Interviewer: The target is CyaY, an iron-sulfur cluster assembly protein from Myxococcota, and the binder is a nanobody, numbered sequentially along its chain.

Target: MERGRFAKLSSKALEHIDDWLGDLEHEDLDVDLAGDVLTLSFSDGGRFIINAHSAAGQIWMAANKDAWHFDYDEATDRWVASKNGDELMATVARTVGARLGQTITP

Starting binder: QVQLVESGGGLVQVGGSLRLSCVVSGSIFDLFIMGWYRQAPGKRREMVADIPIDGKAYYAGSVKGRFTISRDNAKKTSYLQMNNVKPEDTGVYYCRLIDSELYWGQGTQVTVSS

The two are predicted to dock like this:
């Protein structure tokens, strides 16, 4: 993927997640997007990181000592981890929801 | 305050090996992504290797098969093992950390000579 196109698509995805989780206004979750790094901070001290990795052309996510490397799927307009098929938005919803003890939908 | 201190840089002959180390100190959380970047004179800083907390490294194509990144979380340290070095590997090597923020080290010079 061309670098400029990657920057545009990944920025859109990170901004979307930032808006989505910020709109929850959950007292136990702080969401901060700085450049290409999105940090989710939990009141129990846990943190998740979602990062646009321009050199790899991927969105990387680290949560609970796990990590995902998402590739953009042009056909479906989604970010998908090729190793296991996990989709970015669903993965964020699942991991954040589990951490907060509630169901969260994208 | 978070500090990243590189060491192990210097002169190395073509085809030789060198090991760089980066020690992280200060208020950090989990060392989510540790990495090494480099900059040759007159060029942009470029990624060499990144290793997230799960230990699954990613390499620039120009170094894949020759360089190995690793991390020791107990020592808050990342390592870059540089094997079979080439003249184009010459540059300042910077440690990078993504944790609460993006942090950079001051850099260590690597010079490959024939």
């Amino acid at each position: 993927m061309e670098r400029g196109r990657f920057a545009k698509l990944s920025s859109k995805a990170l901004e979307h997640i930032d808006d989505w989780l910020g709109d929850l206004e959950h007292e136990d979750l702080d969401v901060d997007l700085a450049g290409d790094v999105l940090t989710l901070s939990f009141s129990d001290g846990g943190r998740f990181i979602i990062n646009a990795h321009s050199a790899a052309g991927q969105i990387w996510m680290a949560a609970n000592k796990d990590a995902w490397h998402f590739d953009y799927d042009e056909a479906t307009d989604r970010w998908v981890a090729s190793k296991n098929g996990d989709e970015l938005m669903a993965t964020v919803a699942r991991t954040v929801g589990a951490r907060l003890g509630q169901t969260i939908t994208p | 305050q978070v500090q990243l201190v590189e060491s192990g840089g210097g002169l190395v002959q073509v085809g030789g090996s060198l090991r760089l180390s980066c020690v992280v100190s200060g208020s950090i959380f989990d060392l989510f992504i540790m990495g090494w970047y480099r900059q040759a004179p007159g060029k942009r800083r470029e990624m060499v290797a990144d290793i997230p907390i799960d230990g699954k490294a990613y390499y620039a194509g120009s170094v894949k098969g020759r360089f190995t990144i690793s991390r020791d979380n107990a020592k808050k340290t990342s390592y870059l093992q540089m094997n079979n070095v080439k003249p184009e590997d010459t540059g300042v090597y910077y440690c990078r950390l993504i944790d609460s923020e993006l942090y950079w080290g001051q850099g260590t010079q690597v010079t490959v000579s024939s």

How does it sit?

Designer: The model cannot place it with confidence. All structures and effects on binding here are computed estimates, not measurements.

Interviewer: Each candidate is compared with the reference, the best design so far. Does Ile98Tyr, in the binder's CDR3, bind better or worse?

Designer: Worse, by prediction. Neither version has a reliable pose, so contacts cannot say why.

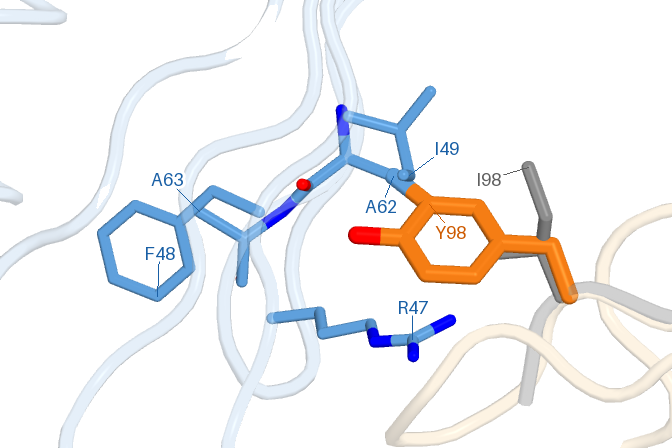
Ile98Tyr near target Arg47, Ile49 and Ala62, with the old binder laid onto the new pose, the old side chain gray, the new orange and target residues blue. The close-ups each come from a single predicted structure, whose polar contacts are dashed; the text goes by what most predictions agree on, which may be fewer bonds.

Interviewer: Is binding gained or reduced with Phe32Glu, in CDR1?

Designer: Predicted binding is reduced. An aromatic ring gives way to a charge, but the pose remains too uncertain to interpret.

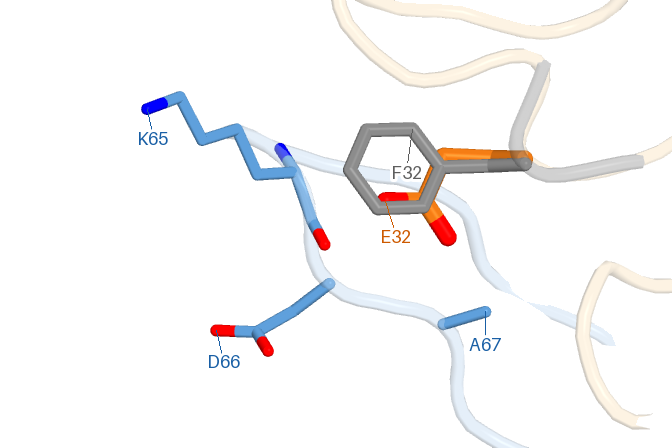
Phe32Glu with target Lys65, Asp66 and Ala67, the old binder laid onto the new pose.

Interviewer: Is Lys56Ser, in CDR2, bad news?

Designer: No, the prediction is good news. A definite pose emerges, with the serine grazing the target's Ala67 and His69. A small, neutral side chain may fit where a long, positive one does not. This becomes the reference.

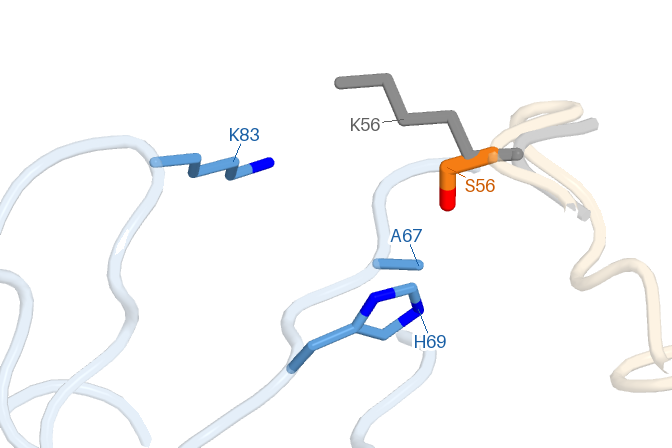
Lys56Ser with target Ala67, His69 and Lys83.

Interviewer: And Ser56Tyr, better or worse?

Designer: Far worse in the model. The light contacts with target Ala67 and His69 give way to an uncertain pose. Tyrosine keeps a hydroxyl but, like lysine, is large, suggesting that room is limited.

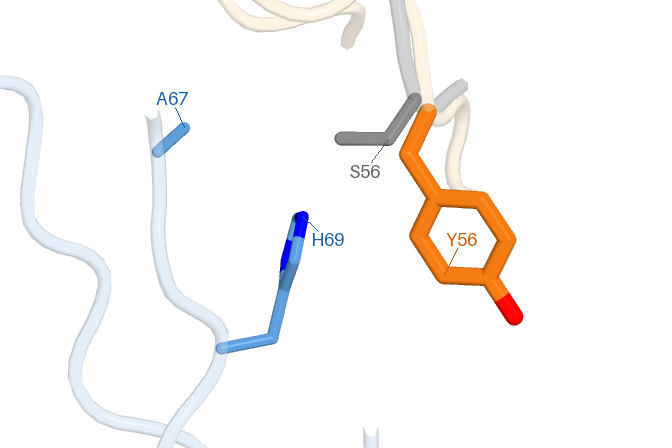
Ser56Tyr with target Ala67 and His69.

Interviewer: Does Ser100Gly, in CDR3, gain or lose binding?

Designer: Neither; predicted binding is about the same. Serine brushes the target's Thr39 and Arg47, while glycine hydrogen-bonds to Thr39 through its backbone. That gain may be offset, since binder Asp30 and Asp99 lose their salt bridges to Arg47, and binder Asp54 leaves target Asp66. Serine stays.

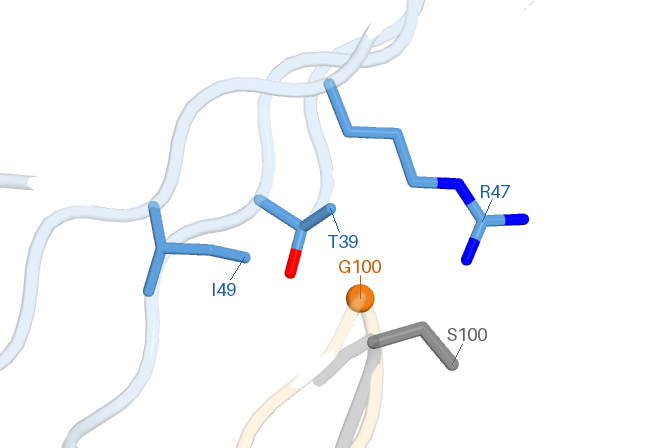
Ser100Gly with target Thr39, Arg47 and Ile49.

Interviewer: Does Asp50Asn, in CDR2, hurt?

Designer: Yes, badly, according to the prediction. The aspartate hydrogen-bonds to target His53 and rests against it and Trp60. With asparagine, no dependable pose remains. The two are similar in size, so the charge or the pair of accepting oxygens probably matters.

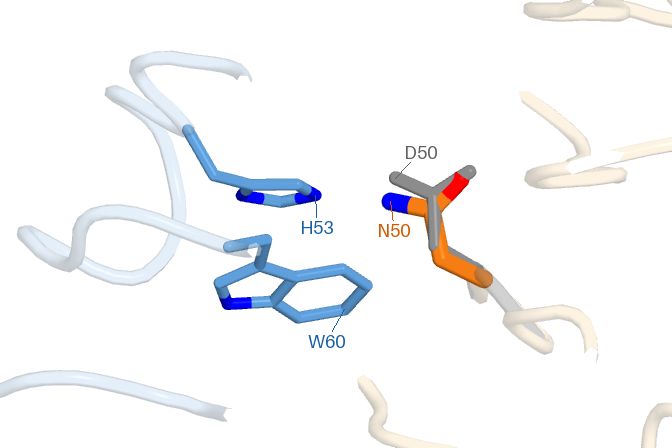
Asp50Asn with target His53 and Trp60, the variant laid onto the earlier design's pose.

Interviewer: Would Asp99Glu, in CDR3, be an improvement or a setback?

Designer: A predicted improvement, and we keep it. Both acids form a salt bridge with target Arg47. Glutamate's extra carbon may allow an easier reach, though the contacts show no difference.

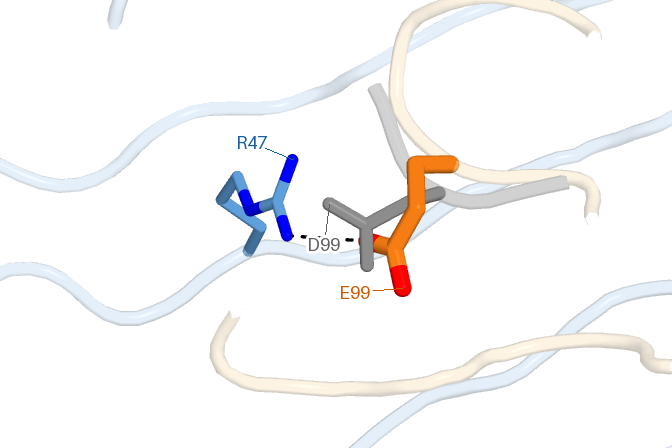
Asp99Glu with target Arg47.

Interviewer: What does Ile53Trp, in CDR2, do to binding?

Designer: Predicted binding falls steeply. Both side chains lie against target Lys65, but with tryptophan the neighboring binder Asp54 loses contact with target Asp66 and Ala67. The bulky ring may displace the loop.

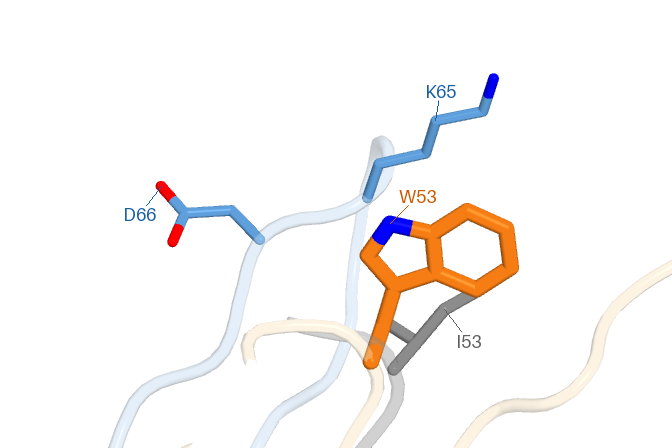
Ile53Trp with target Lys65 and Asp66.

Interviewer: Is Arg96Ser, in CDR3, bad news?

Designer: Yes, binding is expected to drop. Arginine only skims target His53, and serine makes no consistent contact. Binder Asp54 also ends up close to the like charge of target Asp66, so the arginine may help indirectly, through positioning or charge balance.

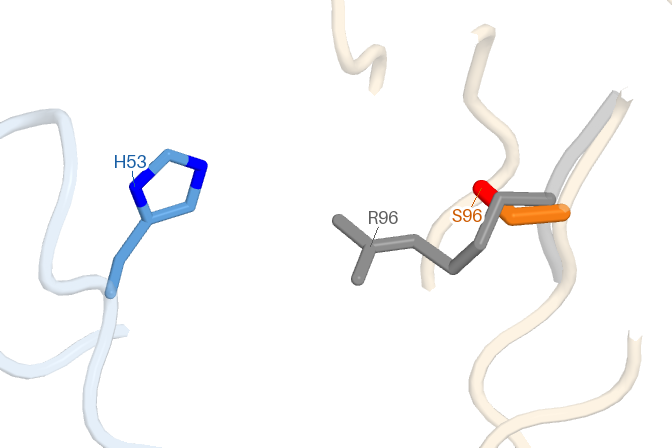
Arg96Ser with target His53.

Interviewer: Is Ile53Leu better or worse than the reference?

Designer: Worse, as modelled. Packing against target Lys65 dwindles to a light touch, and binder Asp54 leaves target Asp66. Leucine is the same size as isoleucine but branches farther out, so shape seems to matter here as well as bulk.

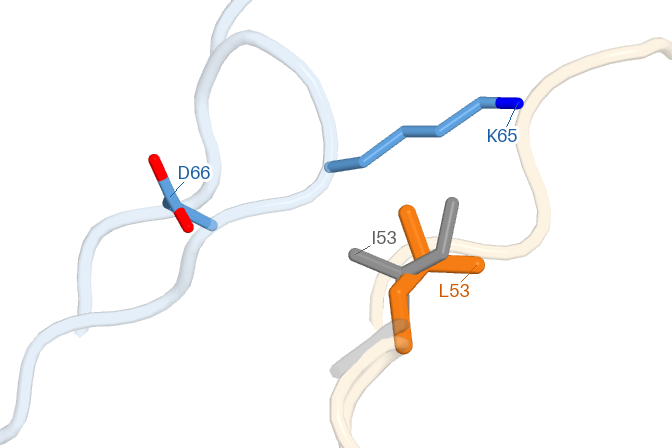
Ile53Leu with target Lys65 and Asp66.

Interviewer: Is binding gained or reduced with Phe29Asp in CDR1 and Pro52Ser in CDR2 together?

Designer: Gained, the model predicts, and both are carried forward. Phe29 has only a glancing contact with target Arg47, and Asp29 has no steady partner. Position 52 trades packing on target Trp60 and Ala67 for a hydrogen bond to His69. Binder Tyr58 also settles against target Ala55 and hydrogen-bonds to its backbone, while binder Asp54 leaves target Asp66. The new bonds may explain the gain, but neither substitution can be credited alone.

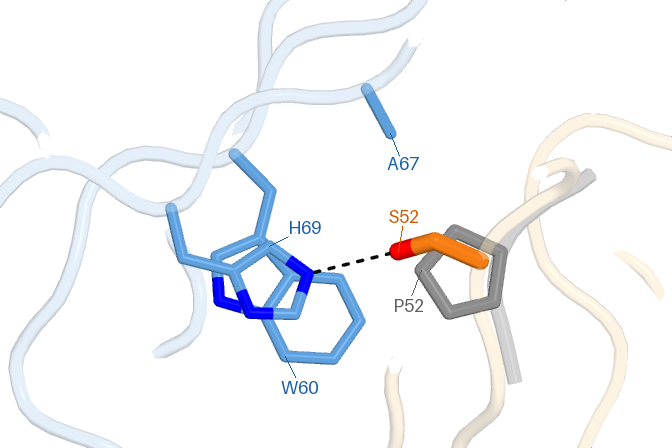
Pro52Ser with target Trp60, Ala67 and His69.

Interviewer: Do Phe32Trp and Tyr58Phe together do any harm?

Designer: Yes, the predicted loss is large. Phe32 packs against the target's Arg47, Phe48, Ile49 and Ala62, and tryptophan retains only the last two. At binder position 58, phenylalanine still rests on target Ala55, Ala56 and Trp60 and adds His53, but has no hydroxyl to bond with Ala55's backbone. Either substitution, or both, could be responsible.

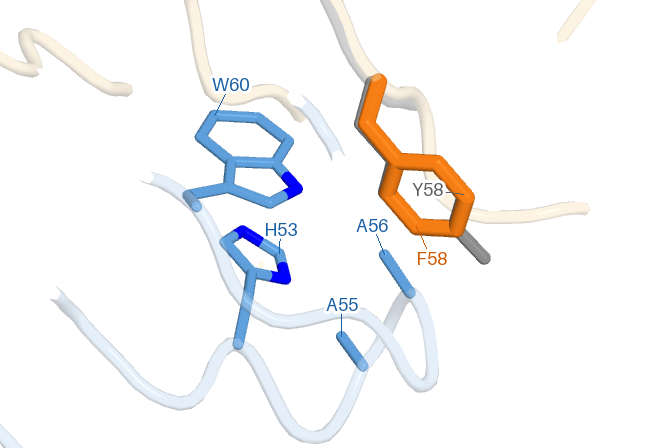
Tyr58Phe with target His53, Ala55, Ala56 and Trp60.

Interviewer: How does Ser100Pro compare with the reference?

Designer: Predicted binding improves, making this the new reference. Where serine brushes target Thr39 and Arg47, proline packs against Thr39, and binder Glu99 gains a backbone hydrogen bond to Arg47. Proline's ring restricts the backbone and may hold CDR3 in a useful shape, which flexible glycine would not.

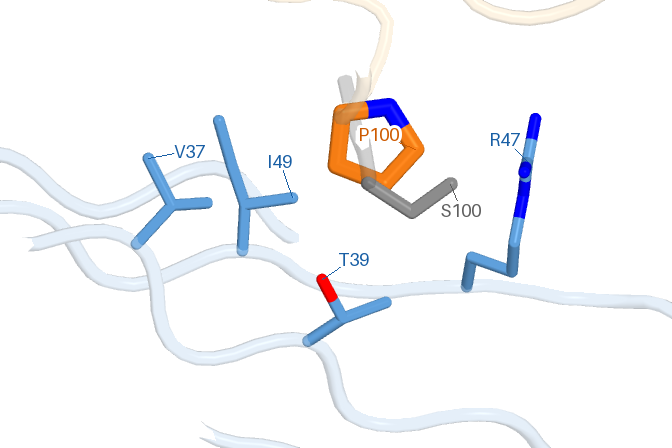
Ser100Pro with target Val37, Thr39, Arg47 and Ile49.

Interviewer: Does Ile33Trp, in CDR1, raise or lower binding?

Designer: It lowers predicted binding sharply. Tryptophan keeps isoleucine's contacts with target Ile49 and Trp60, adds Asn51, Met61 and Ala62, and hydrogen-bonds to Asn51. Binder Pro100 also reaches target Ile49. But binder Ser56 loses the hydrogen bond it has in the reference to target His69, and binder Tyr58 loses its bond and packing with target Ala55. The larger ring seems to buy local contact by pushing CDR2 out of place.

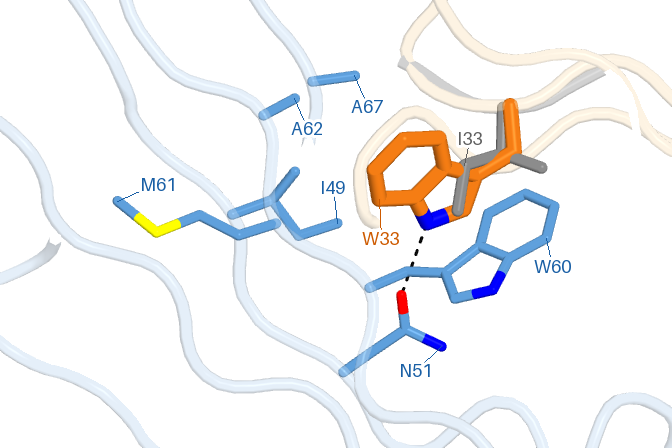
Ile33Trp with target Ile49, Asn51, Trp60, Met61 and Ala62.

Interviewer: Is Tyr58His bad news?

Designer: Yes, very bad news in the prediction. Tyrosine bonds to target Ala55's backbone and packs on Ala55, Ala56 and Trp60, whereas histidine leaves the pose unresolved. Its smaller, more polar ring probably cannot supply the same reach and packing.

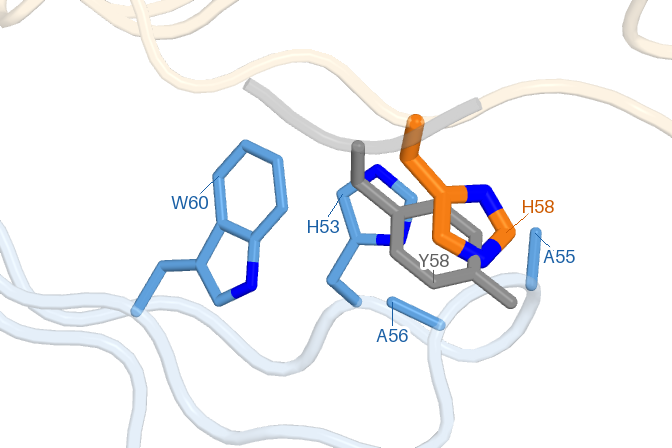
Tyr58His with target His53, Ala55, Ala56 and Trp60.

Interviewer: Are Ile33Lys and Ile53Val together better or worse?

Designer: Far worse, the model says, with no trustworthy pose. In the reference, binder Ile33 lies on target Ile49 and Trp60, and binder Ile53 on target Lys65. Lysine would bring a charge to a hydrophobic patch, and valine would offer less surface, but their effects cannot be separated.

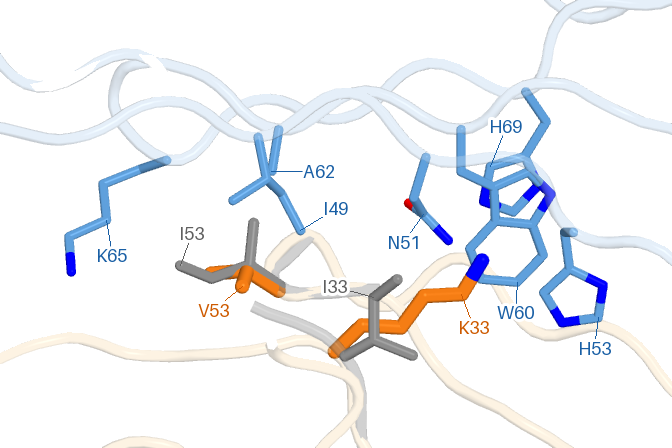
Ile33Lys and Ile53Val with target Ile49, Trp60 and Lys65, the variant laid onto the earlier design's pose.

Interviewer: Is binding gained or reduced with Glu99Tyr?

Designer: Reduced, as computed. Tyrosine packs against target Arg47 and hydrogen-bonds to it, but cannot form glutamate's salt bridge. Binder Asp30 loses its bridge to that arginine too, and framework Met47 leaves target Ala55. A negative charge seems the better partner here.

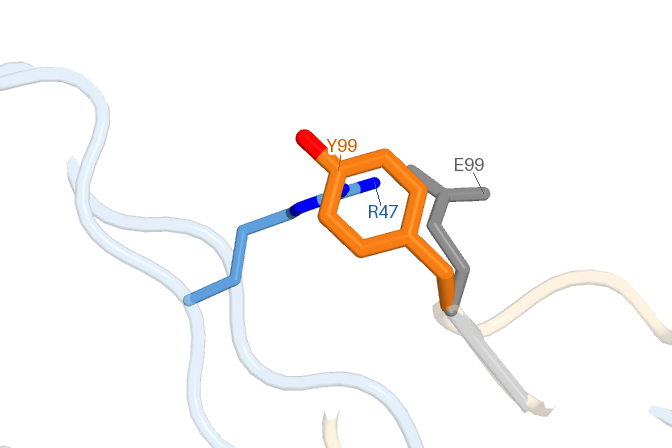
Glu99Tyr with target Arg47.

Interviewer: Which design is best overall?

Designer: The one carrying Phe29Asp, Pro52Ser, Lys56Ser, Asp99Glu and Ser100Pro. It is predicted to bind far better than the start, with a confidently modelled interface.

Final binder: QVQLVESGGGLVQVGGSLRLSCVVSGSIDDLFIMGWYRQAPGKRREMVADISIDGSAYYAGSVKGRFTISRDNAKKTSYLQMNNVKPEDTGVYYCRLIEPELYWGQGTQVTVSS

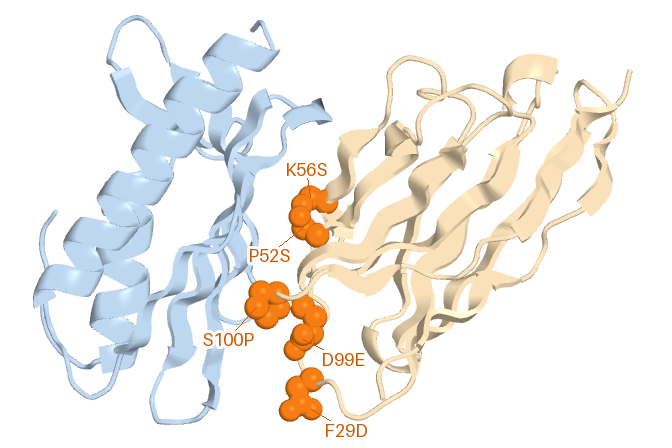
The whole final complex, with the target pale blue, the binder pale orange and side chains that differ from the start as orange spheres.

Interviewer: What does this target want from a binder?

Designer: The predictions favor hydrophobic packing on its strands, supported by well-placed polar contacts. Binder Phe32 and Ile33 together cover target Ile49, Trp60 and Ala62. Acids at binder positions 30 and 99 pair with target Arg47, with glutamate preferred at 99, while Pro100 rests on target Thr39.

In CDR2, they favor Asp50 for target His53, small serines at 52 and 56 for target His69, and Ile53 against target Lys65. Binder Asp54 pairs with target Lys83. Binder Tyr58 supplies both a ring and a hydroxyl at target Ala55, which framework Met47 also touches. Binder Arg96 is worth keeping despite its slight contact.

They argue against tryptophan at binder positions 33 or 53, large side chains at 56, histidine at 58, and removing the charge at 50 or 99. Even a similar side chain can fit less well, and extra contacts at one position may cost more important ones elsewhere.